Researcher: The target is ribosomal RNA small subunit methyltransferase G from Planctomycetota.

Target sequence: MPIPEAARAALTRLELGVPDAALETLDAYLHRLLEVNQRMNLTAVREHDAAWLRLLVDALTALPGLPGAGADAGELPTGVIDVGSGGGLPGIPLAITRPDLSFTLLEATGKKARFLEETAAALGLANVAVLNARAETAGRDPALRERYGLAVSRAVGPMPVILELTLPLVAVGGRSLCMKGPRAEQELRDSGEALHRLGAGEVAVFDAYPEGFGNDLVVVSVVKASATPKKYPRAPGMPKAEPL

Starting minibinder sequence: MEEEEKMKEFLKPIIKHRKAVNKMKKSGVYRKVRHIPVQELYPSSDSPFDEKPYIEFAEKLDEILEETDDEEELEEKLEELIDEVLEKYKEESE

Structure prediction before any mutation:
Amino acid sequence: MPIPEAARAALTRLELGVPDAALETLDAYLHRLLEVNQRMNLTAVREHDAAWLRLLVDALTALPGLPGAGADAGELPTGVIDVGSGGGLPGIPLAITRPDLSFTLLEATGKKARFLEETAAALGLANVAVLNARAETAGRDPALRERYGLAVSRAVGPMPVILELTLPLVAVGGRSLCMKGPRAEQELRDSGEALHRLGAGEVAVFDAYPEGFGNDLVVVSVVKASATPKKYPRAPGMPKAEPL
Amino acid sequence: MEEEEKMKEFLKPIIKHRKAVNKMKKSGVYRKVRHIPVQELYPSSDSPFDEKPYIEFAEKLDEILEETDDEEELEEKLEELIDEVLEKYKEESE
Repeated sequence: MPIPEAARAALTRLELGVPDAALETLDAYLHRLLEVNQRMNLTAVREHDAAWLRLLVDALTALPGLPGAGADAGELPTGVIDVGSGGGLPGIPLAITRPDLSFTLLEATGKKARFLEETAAALGLANVAVLNARAETAGRDPALRERYGLAVSRAVGPMPVILELTLPLVAVGGRSLCMKGPRAEQELRDSGEALHRLGAGEVAVFDAYPEGFGNDLVVVSVVKASATPKKYPRAPGMPKAEPL
Repeated sequence: MEEEEKMKEFLKPIIKHRKAVNKMKKSGVYRKVRHIPVQELYPSSDSPFDEKPYIEFAEKLDEILEETDDEEELEEKLEELIDEVLEKYKEESE
């Protein structure tokens, strides 16, 4: 097993429930990501051992937020959409670990979407579909709008932008699960207009790691309490140019 | 009756979310959970989260989720809570 000892120790301490069978595939994904990163700058983390901790373990802290196995097909859509998937974080690590769930990796950049497609195929991930589109366009598409039980995101932008890019894709009763830095709570307190306009309900904030881990990653859970009005998401580029 | 159904449909996603949050809290990964107070998120006067029955609902919901481990008992308490909240909204409307 080429897993760094520090990463294995972190996975054990966190009790994430990552099966040993997934570790080899996770490592293969990481090697593919780091190889392509030399040309595409998908991440600032370039060394294998650091990437295990800063990319893979970080992504896997979202696991407790995913739907349970055996969810009733009639209650809530079981599909997960990774908005702004980039190099596949957190979507691909989650899909490797939860083969029982369907993942859509939403990525606007053609080259990045091709990397995601090729990587999912090379790793044999039957539960992954890649959608090469802008989140604003996907959120207006009747086939996709409000069709997902869960949206996940990482490194998308400030909270108002994340909310506008994710909530239109989430079914009422579903959630947007956002991986954020330590200022997430302050951003949320400044996001009341976005939360209100987009149909959000309550918000919960979690520290992804226990105290003493030296990682201040935060996970934000936002419930979709009501349907998002048709005028959102706004036209491509508007959410980032003029956040709600 | 139509207002009752609308409130019930509004409360269901909230209950579902808090059950999911409680599950995430109990996972052992997420050792702290913070709900940001409704007033700090939605300063608008039109927010349903400022209504007294909702605030009481949210507080009781958290209490029930912390104290109740048995699934059947939990569902019974949640049904009672919904009925209580709906009754209080009727009292405030007239």

Modeller: All structures and effects on binding here are computed estimates, untested by experiment.

Researcher: Could Y54→R give the binder a tighter hold on the target?

Modeller: No, the predicted hold is looser. Y54, in the binder's second helix, hydrogen-bonds to target E202. Arginine could in principle pair with that acid, but it finds no lasting partner, so the missing bond may explain the decline.

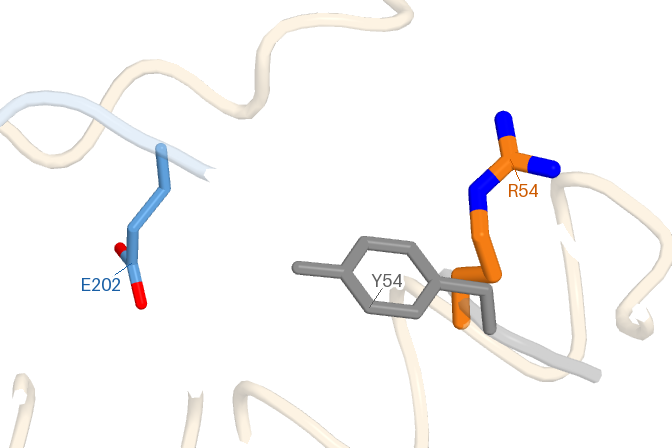
Y54→R near target E202, with the old side chain gray, the new one orange and target residues blue. Only one of the repeated predictions is pictured each time, with dashes for its possible hydrogen bonds; the text goes by what most predictions agree on, which may be fewer bonds.

Researcher: What is the expected effect of L41→R?

Modeller: It is expected to diminish binding. Binder loop residue L41 rests on a hydrophobic patch formed by target L188, L195 and V203. Arginine only grazes target R189 and H196, and the salt bridge from binder E40 to R189 disappears. A charged side chain seems a poor fit for this oily surface.

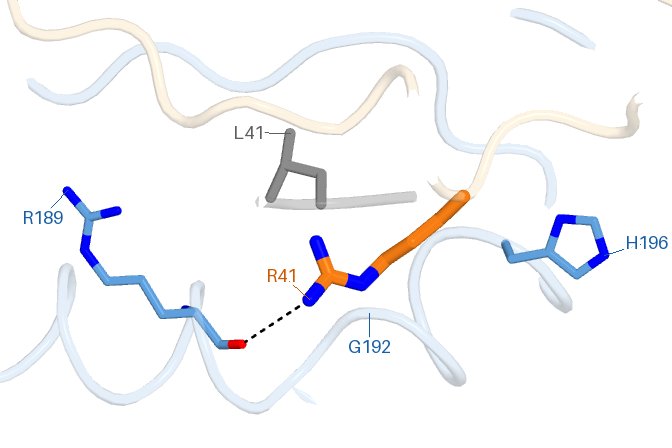
L41→R near target R189, G192 and H196, with the old binder laid onto the new pose.

Researcher: How should the mutant with M24→H, L41→A and F49→K rank against the running best?

Modeller: Far below it in predicted binding. In the binder's first helix, M24 covers target P64, G65 and F206, whereas histidine keeps only P64. In the binder's loop, A41 loses the hydrophobic patch and K49 loses phenylalanine's contact with target G201. All three give up nonpolar contact, and their shares of the damage can't be separated.

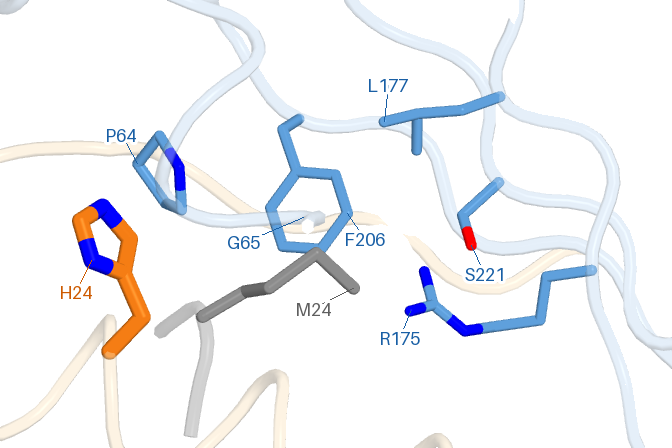
M24→H among target P64, G65, R175, L177, F206 and S221.

Researcher: What is the expected binding outcome of E40→Y?

Modeller: Probably unchanged binding. Binder loop residue E40 forms a salt bridge with target R189, while tyrosine settles against nothing. The bridge may be dispensable, or new contacts elsewhere, such as a hydrogen bond from binder H17 to target E202, may compensate.

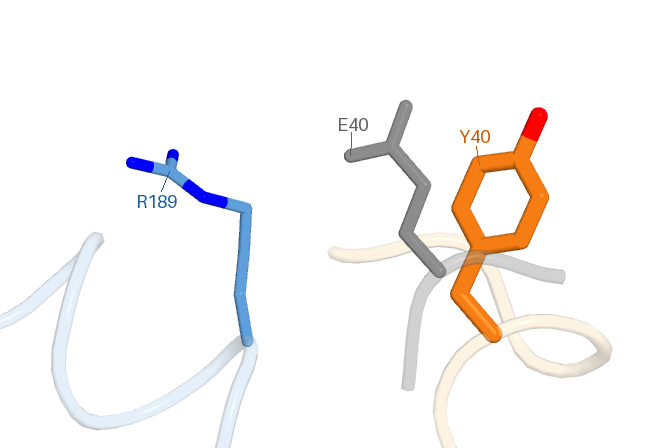
E40→Y beside target R189.

Researcher: Is the R34→K mutant a stronger binder than the running best?

Modeller: No, it is predicted to be equivalent, so we keep the starting design. R34, on the binder's strand, forms salt bridges with target E185 and D207 and a backbone hydrogen bond with target V205. Lysine keeps the E185 bridge and the backbone bond, which appears sufficient here.

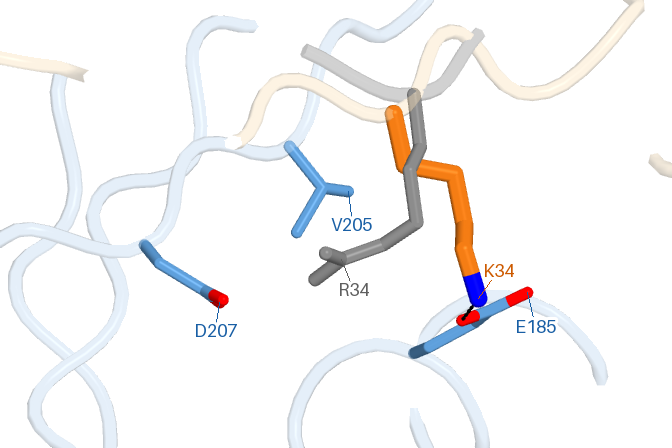
R34→K with target E185, V205 and D207.

Researcher: Sort L41→K into one of three bins: stronger, weaker or no change.

Modeller: Weaker, by prediction. Like arginine, lysine leaves the hydrophobic patch and merely brushes target R189. Binder Y42 also loses contact with target L195 and H196. Both results suggest that leucine helps seat this whole loop.

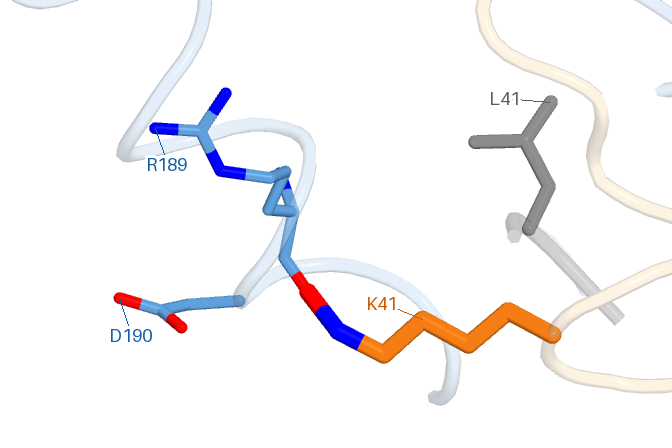
L41→K near target R189 and D190, with the old binder laid onto the new pose.

Researcher: Could H17→V, V33→F and E40→H together tighten the hold?

Modeller: No, the predicted hold is far looser, and the binder can't be placed reliably. H17, in its first helix, normally nestles against target R175, V203, S221 and V223 and hydrogen-bonds to S221. Valine's side chain cannot make that bond, and phenylalanine might crowd the spot where binder V33 meets target F206. Replacing E40 was tolerated with tyrosine, making the other changes likelier suspects, but neither is isolated.

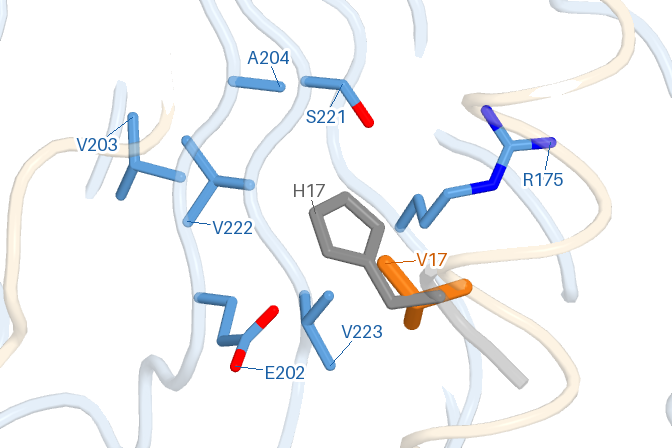
H17→V with target R175, E202, V203, A204, S221, V222 and V223.

Researcher: In short, what should P13→M with R34→L do?

Modeller: The pair is expected to diminish binding. In the binder's first helix, methionine trades proline's contact with target A225 for V172, keeping G173. Binder L34 retains the backbone bond to target V205 but forms neither salt bridge. Since lysine was tolerated there, losing the charge is a plausible cause, though methionine may contribute.

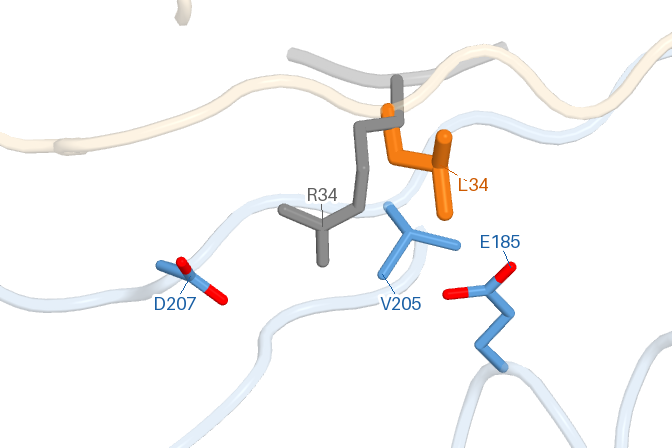
R34→L with target E185, V205 and D207.

Researcher: Where does Y30→W rank?

Modeller: Above the running best in predicted binding, so it is carried forward. Binder loop residue Y30 hydrogen-bonds to the backbone of target T61 and lies against P64, F206, A208 and V219. The larger tryptophan instead meets target L14, A208, Y209 and P210. Binder R31 gains a hydrogen bond to the target L14 backbone, and binder K32 a salt bridge with target E211, so the benefit may come from the surrounding segment resettling.

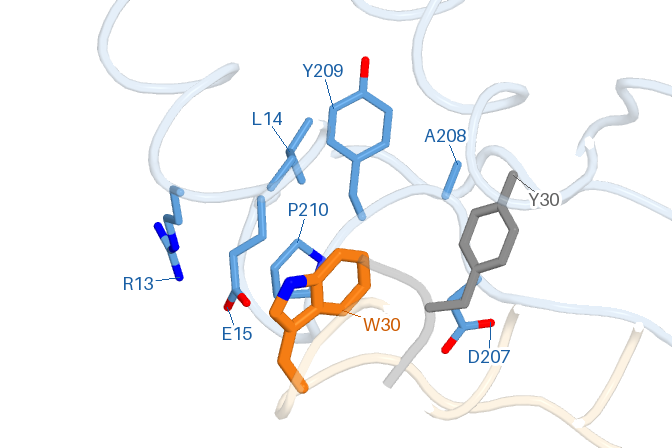
Y30→W near target L14, A208, Y209 and P210, with the old binder laid onto the new pose.

Researcher: What outcome is expected from P13→A with K16→R?

Modeller: Probably improved binding, and this mutant becomes the running best. In the binder's first helix, K16 pairs with target E75 and touches L76. Arginine's broader charged group bridges both D72 and E75 in that acidic loop, and it also reaches target G173. Binder A13 gives up G173, keeps target A225 and may suit a helix better than proline. Either change could be responsible.

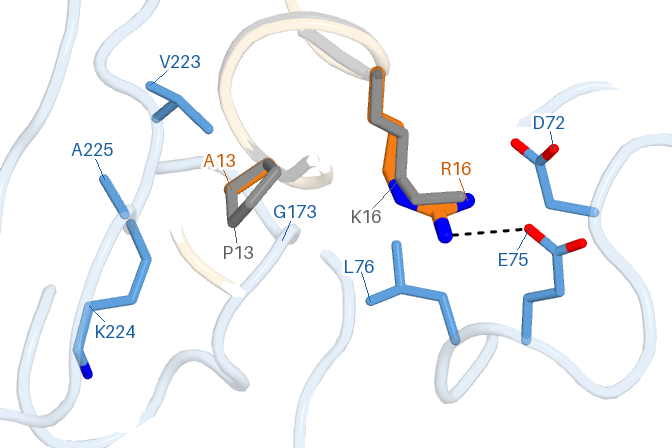
P13→A and K16→R with target D72, E75, L76, G173 and A225.

Researcher: Does R34→K make this design stronger?

Modeller: No, predicted binding is again equivalent, so arginine stays. Lysine keeps target E185 and the V205 backbone bond, loses D207, and sits near the like charge of target R189 without evident cost.

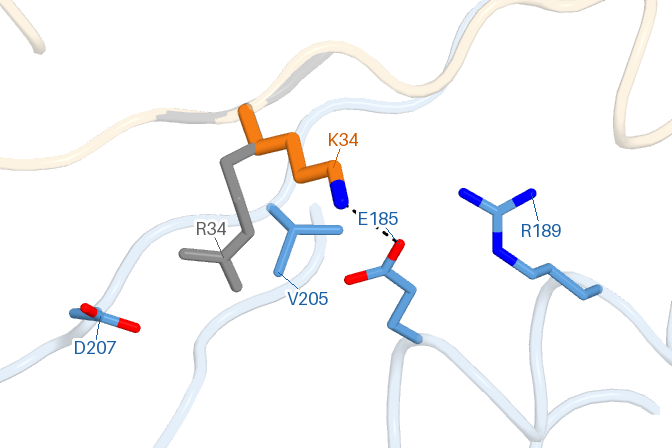
R34→K with target E185, R189, V205 and D207.

Researcher: Which bin takes V21→I, V29→M and R31→K together?

Modeller: No predicted change, so none is kept. In the binder's first helix, isoleucine retains valine's contact with target A204 but loses F206. In the loop, M29 exchanges target L16 for a glancing touch on E15. Binder R31 only skims E15 in the running best, and lysine just skims the region around target F206. These modest shifts may matter little or cancel out.

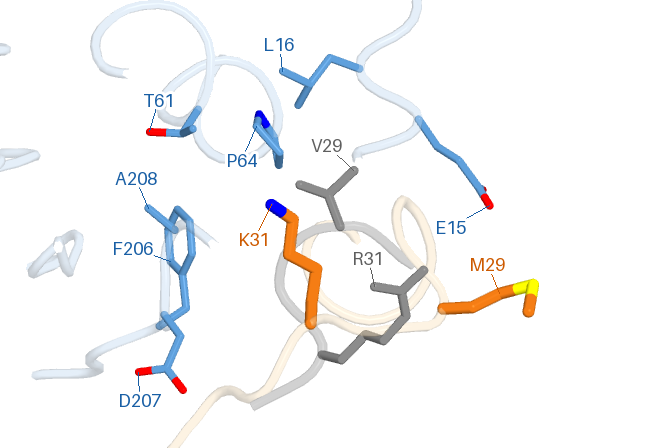
R31→K and V29→M near target E15, L16, P64, F206, D207 and A208.

Researcher: Could M24→I, V29→K and W30→Y give a tighter hold?

Modeller: Yes, a tighter hold is predicted, making this the running best. Binder I24 keeps target G65 and F206 but releases P64. Binder K29 leaves target L16, leans on P64 and hydrogen-bonds to the target E15 backbone. By this stage, binder W30 is modelled in tyrosine's original site, bonded to the target T61 backbone. Restoring tyrosine keeps that bond and adds one to the G65 backbone. The added hydrogen bonds may help, but the credit belongs to the combination.

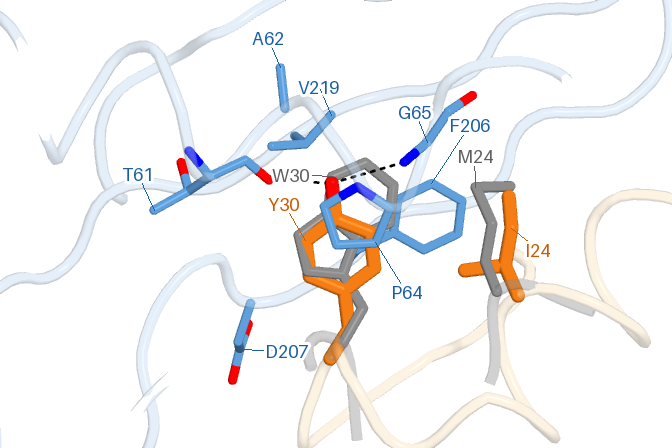
W30→Y and M24→I with target T61, A62, P64, G65, F206 and V219.

Researcher: What is the expected effect of Y30→W with S47→Q?

Modeller: Diminished binding is expected. Tryptophan swings toward target L14 and P210, giving up tyrosine's backbone bonds, while binder K29 loses target E15 and P64. Binder loop residue S47 has no stable partner, and glutamine hardly reaches target H196. Tryptophan's earlier benefit may depend on its neighbors, although glutamine could also be at fault.

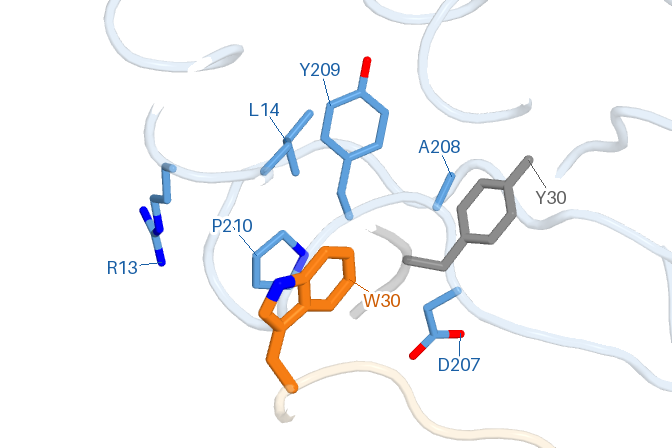
Y30→W near target L14, A208, Y209 and P210, with the old binder laid onto the new pose.

Researcher: How does F10→Y with K29→I rank?

Modeller: Far below the running best in predicted binding. In the binder's first helix, Y10 keeps phenylalanine's contact with target A225 and adds a hydrogen bond to the G201 backbone. Binder I29 loses lysine's bond to target E15 and moves from P64 to L14 and P210, while binder Y30 loses contact with target T61 and V219. Disturbing that loop is a plausible cause, though the changes aren't separated.

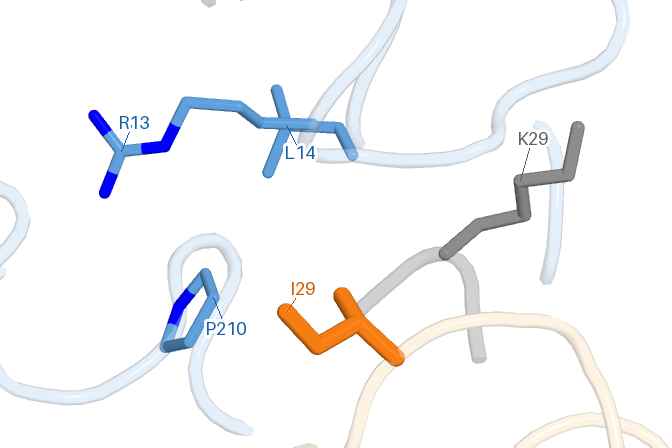
K29→I near target R13, L14 and P210, with the old binder laid onto the new pose.

Researcher: What outcome is expected from R34→K with S47→Q?

Modeller: Probably greatly diminished binding. Lysine again keeps target E185, loses D207 and approaches R189, while binder Q47 gains a hydrogen bond to target H196. Binder I36 loses target L188 and V205, and binder L41 loses target L195, which may matter more. Lysine alone was neutral in earlier designs, casting suspicion on glutamine or the combination, but the contacts don't clearly explain so large a drop.

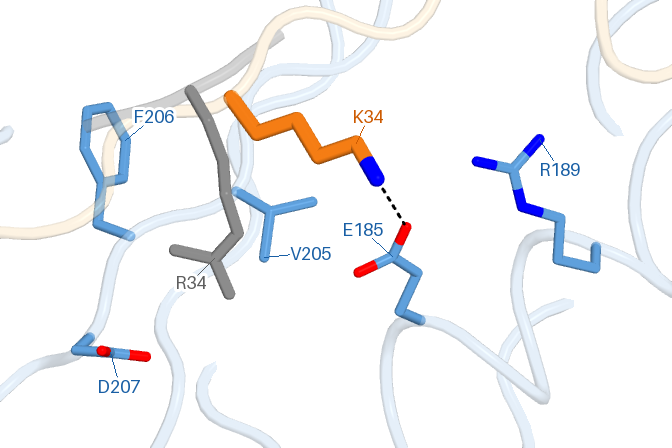
R34→K with target E185, R189, V205, F206 and D207.

Researcher: Which design is best overall?

Modeller: The one carrying P13→A, K16→R, M24→I and V29→K, with tyrosine back at position 30. Its interface is confidently modelled, and its predicted binding is far better than the starting design's.

Final sequence: MEEEEKMKEFLKAIIRHRKAVNKIKKSGKYRKVRHIPVQELYPSSDSPFDEKPYIEFAEKLDEILEETDDEEELEEKLEELIDEVLEKYKEESE

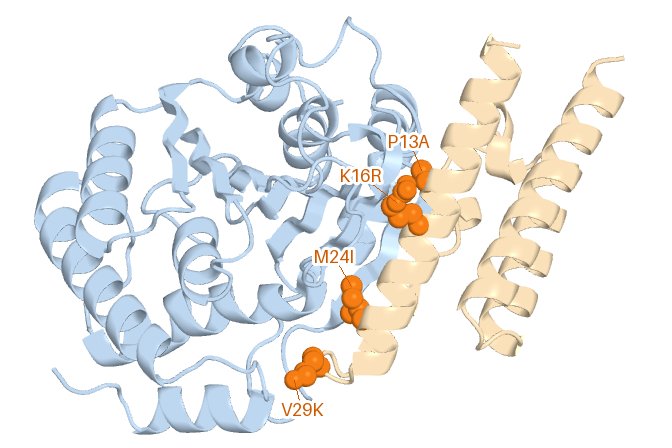
The final complex, with the target pale blue, the binder pale orange and side chains that differ from the start as orange spheres.

Researcher: What does this target want from a binder?

Modeller: The predictions favor nonpolar side chains at binder positions 21, 24 and 33 around target F206, and leucine at 41 on the L188, L195 and V203 patch. They favor keeping binder H17 and Y54, which hydrogen-bond to target S221 and E202, though H17 was never changed alone.

Binder position 30 suits an aromatic ring, with tyrosine bonding to the target T61 and G65 backbone when I24 and K29 accompany it. Positive side chains suit the acidic sites: binder R16, alongside A13, faces target D72 and E75, and binder R34 faces E185 and D207 while its backbone pairs with the target's strand.

The clearest things to avoid are a positive charge at binder position 41 and arginine at 54. Leucine at 34, isoleucine at 29 and glutamine at 47 also look unfavorable, though each appears only alongside another change.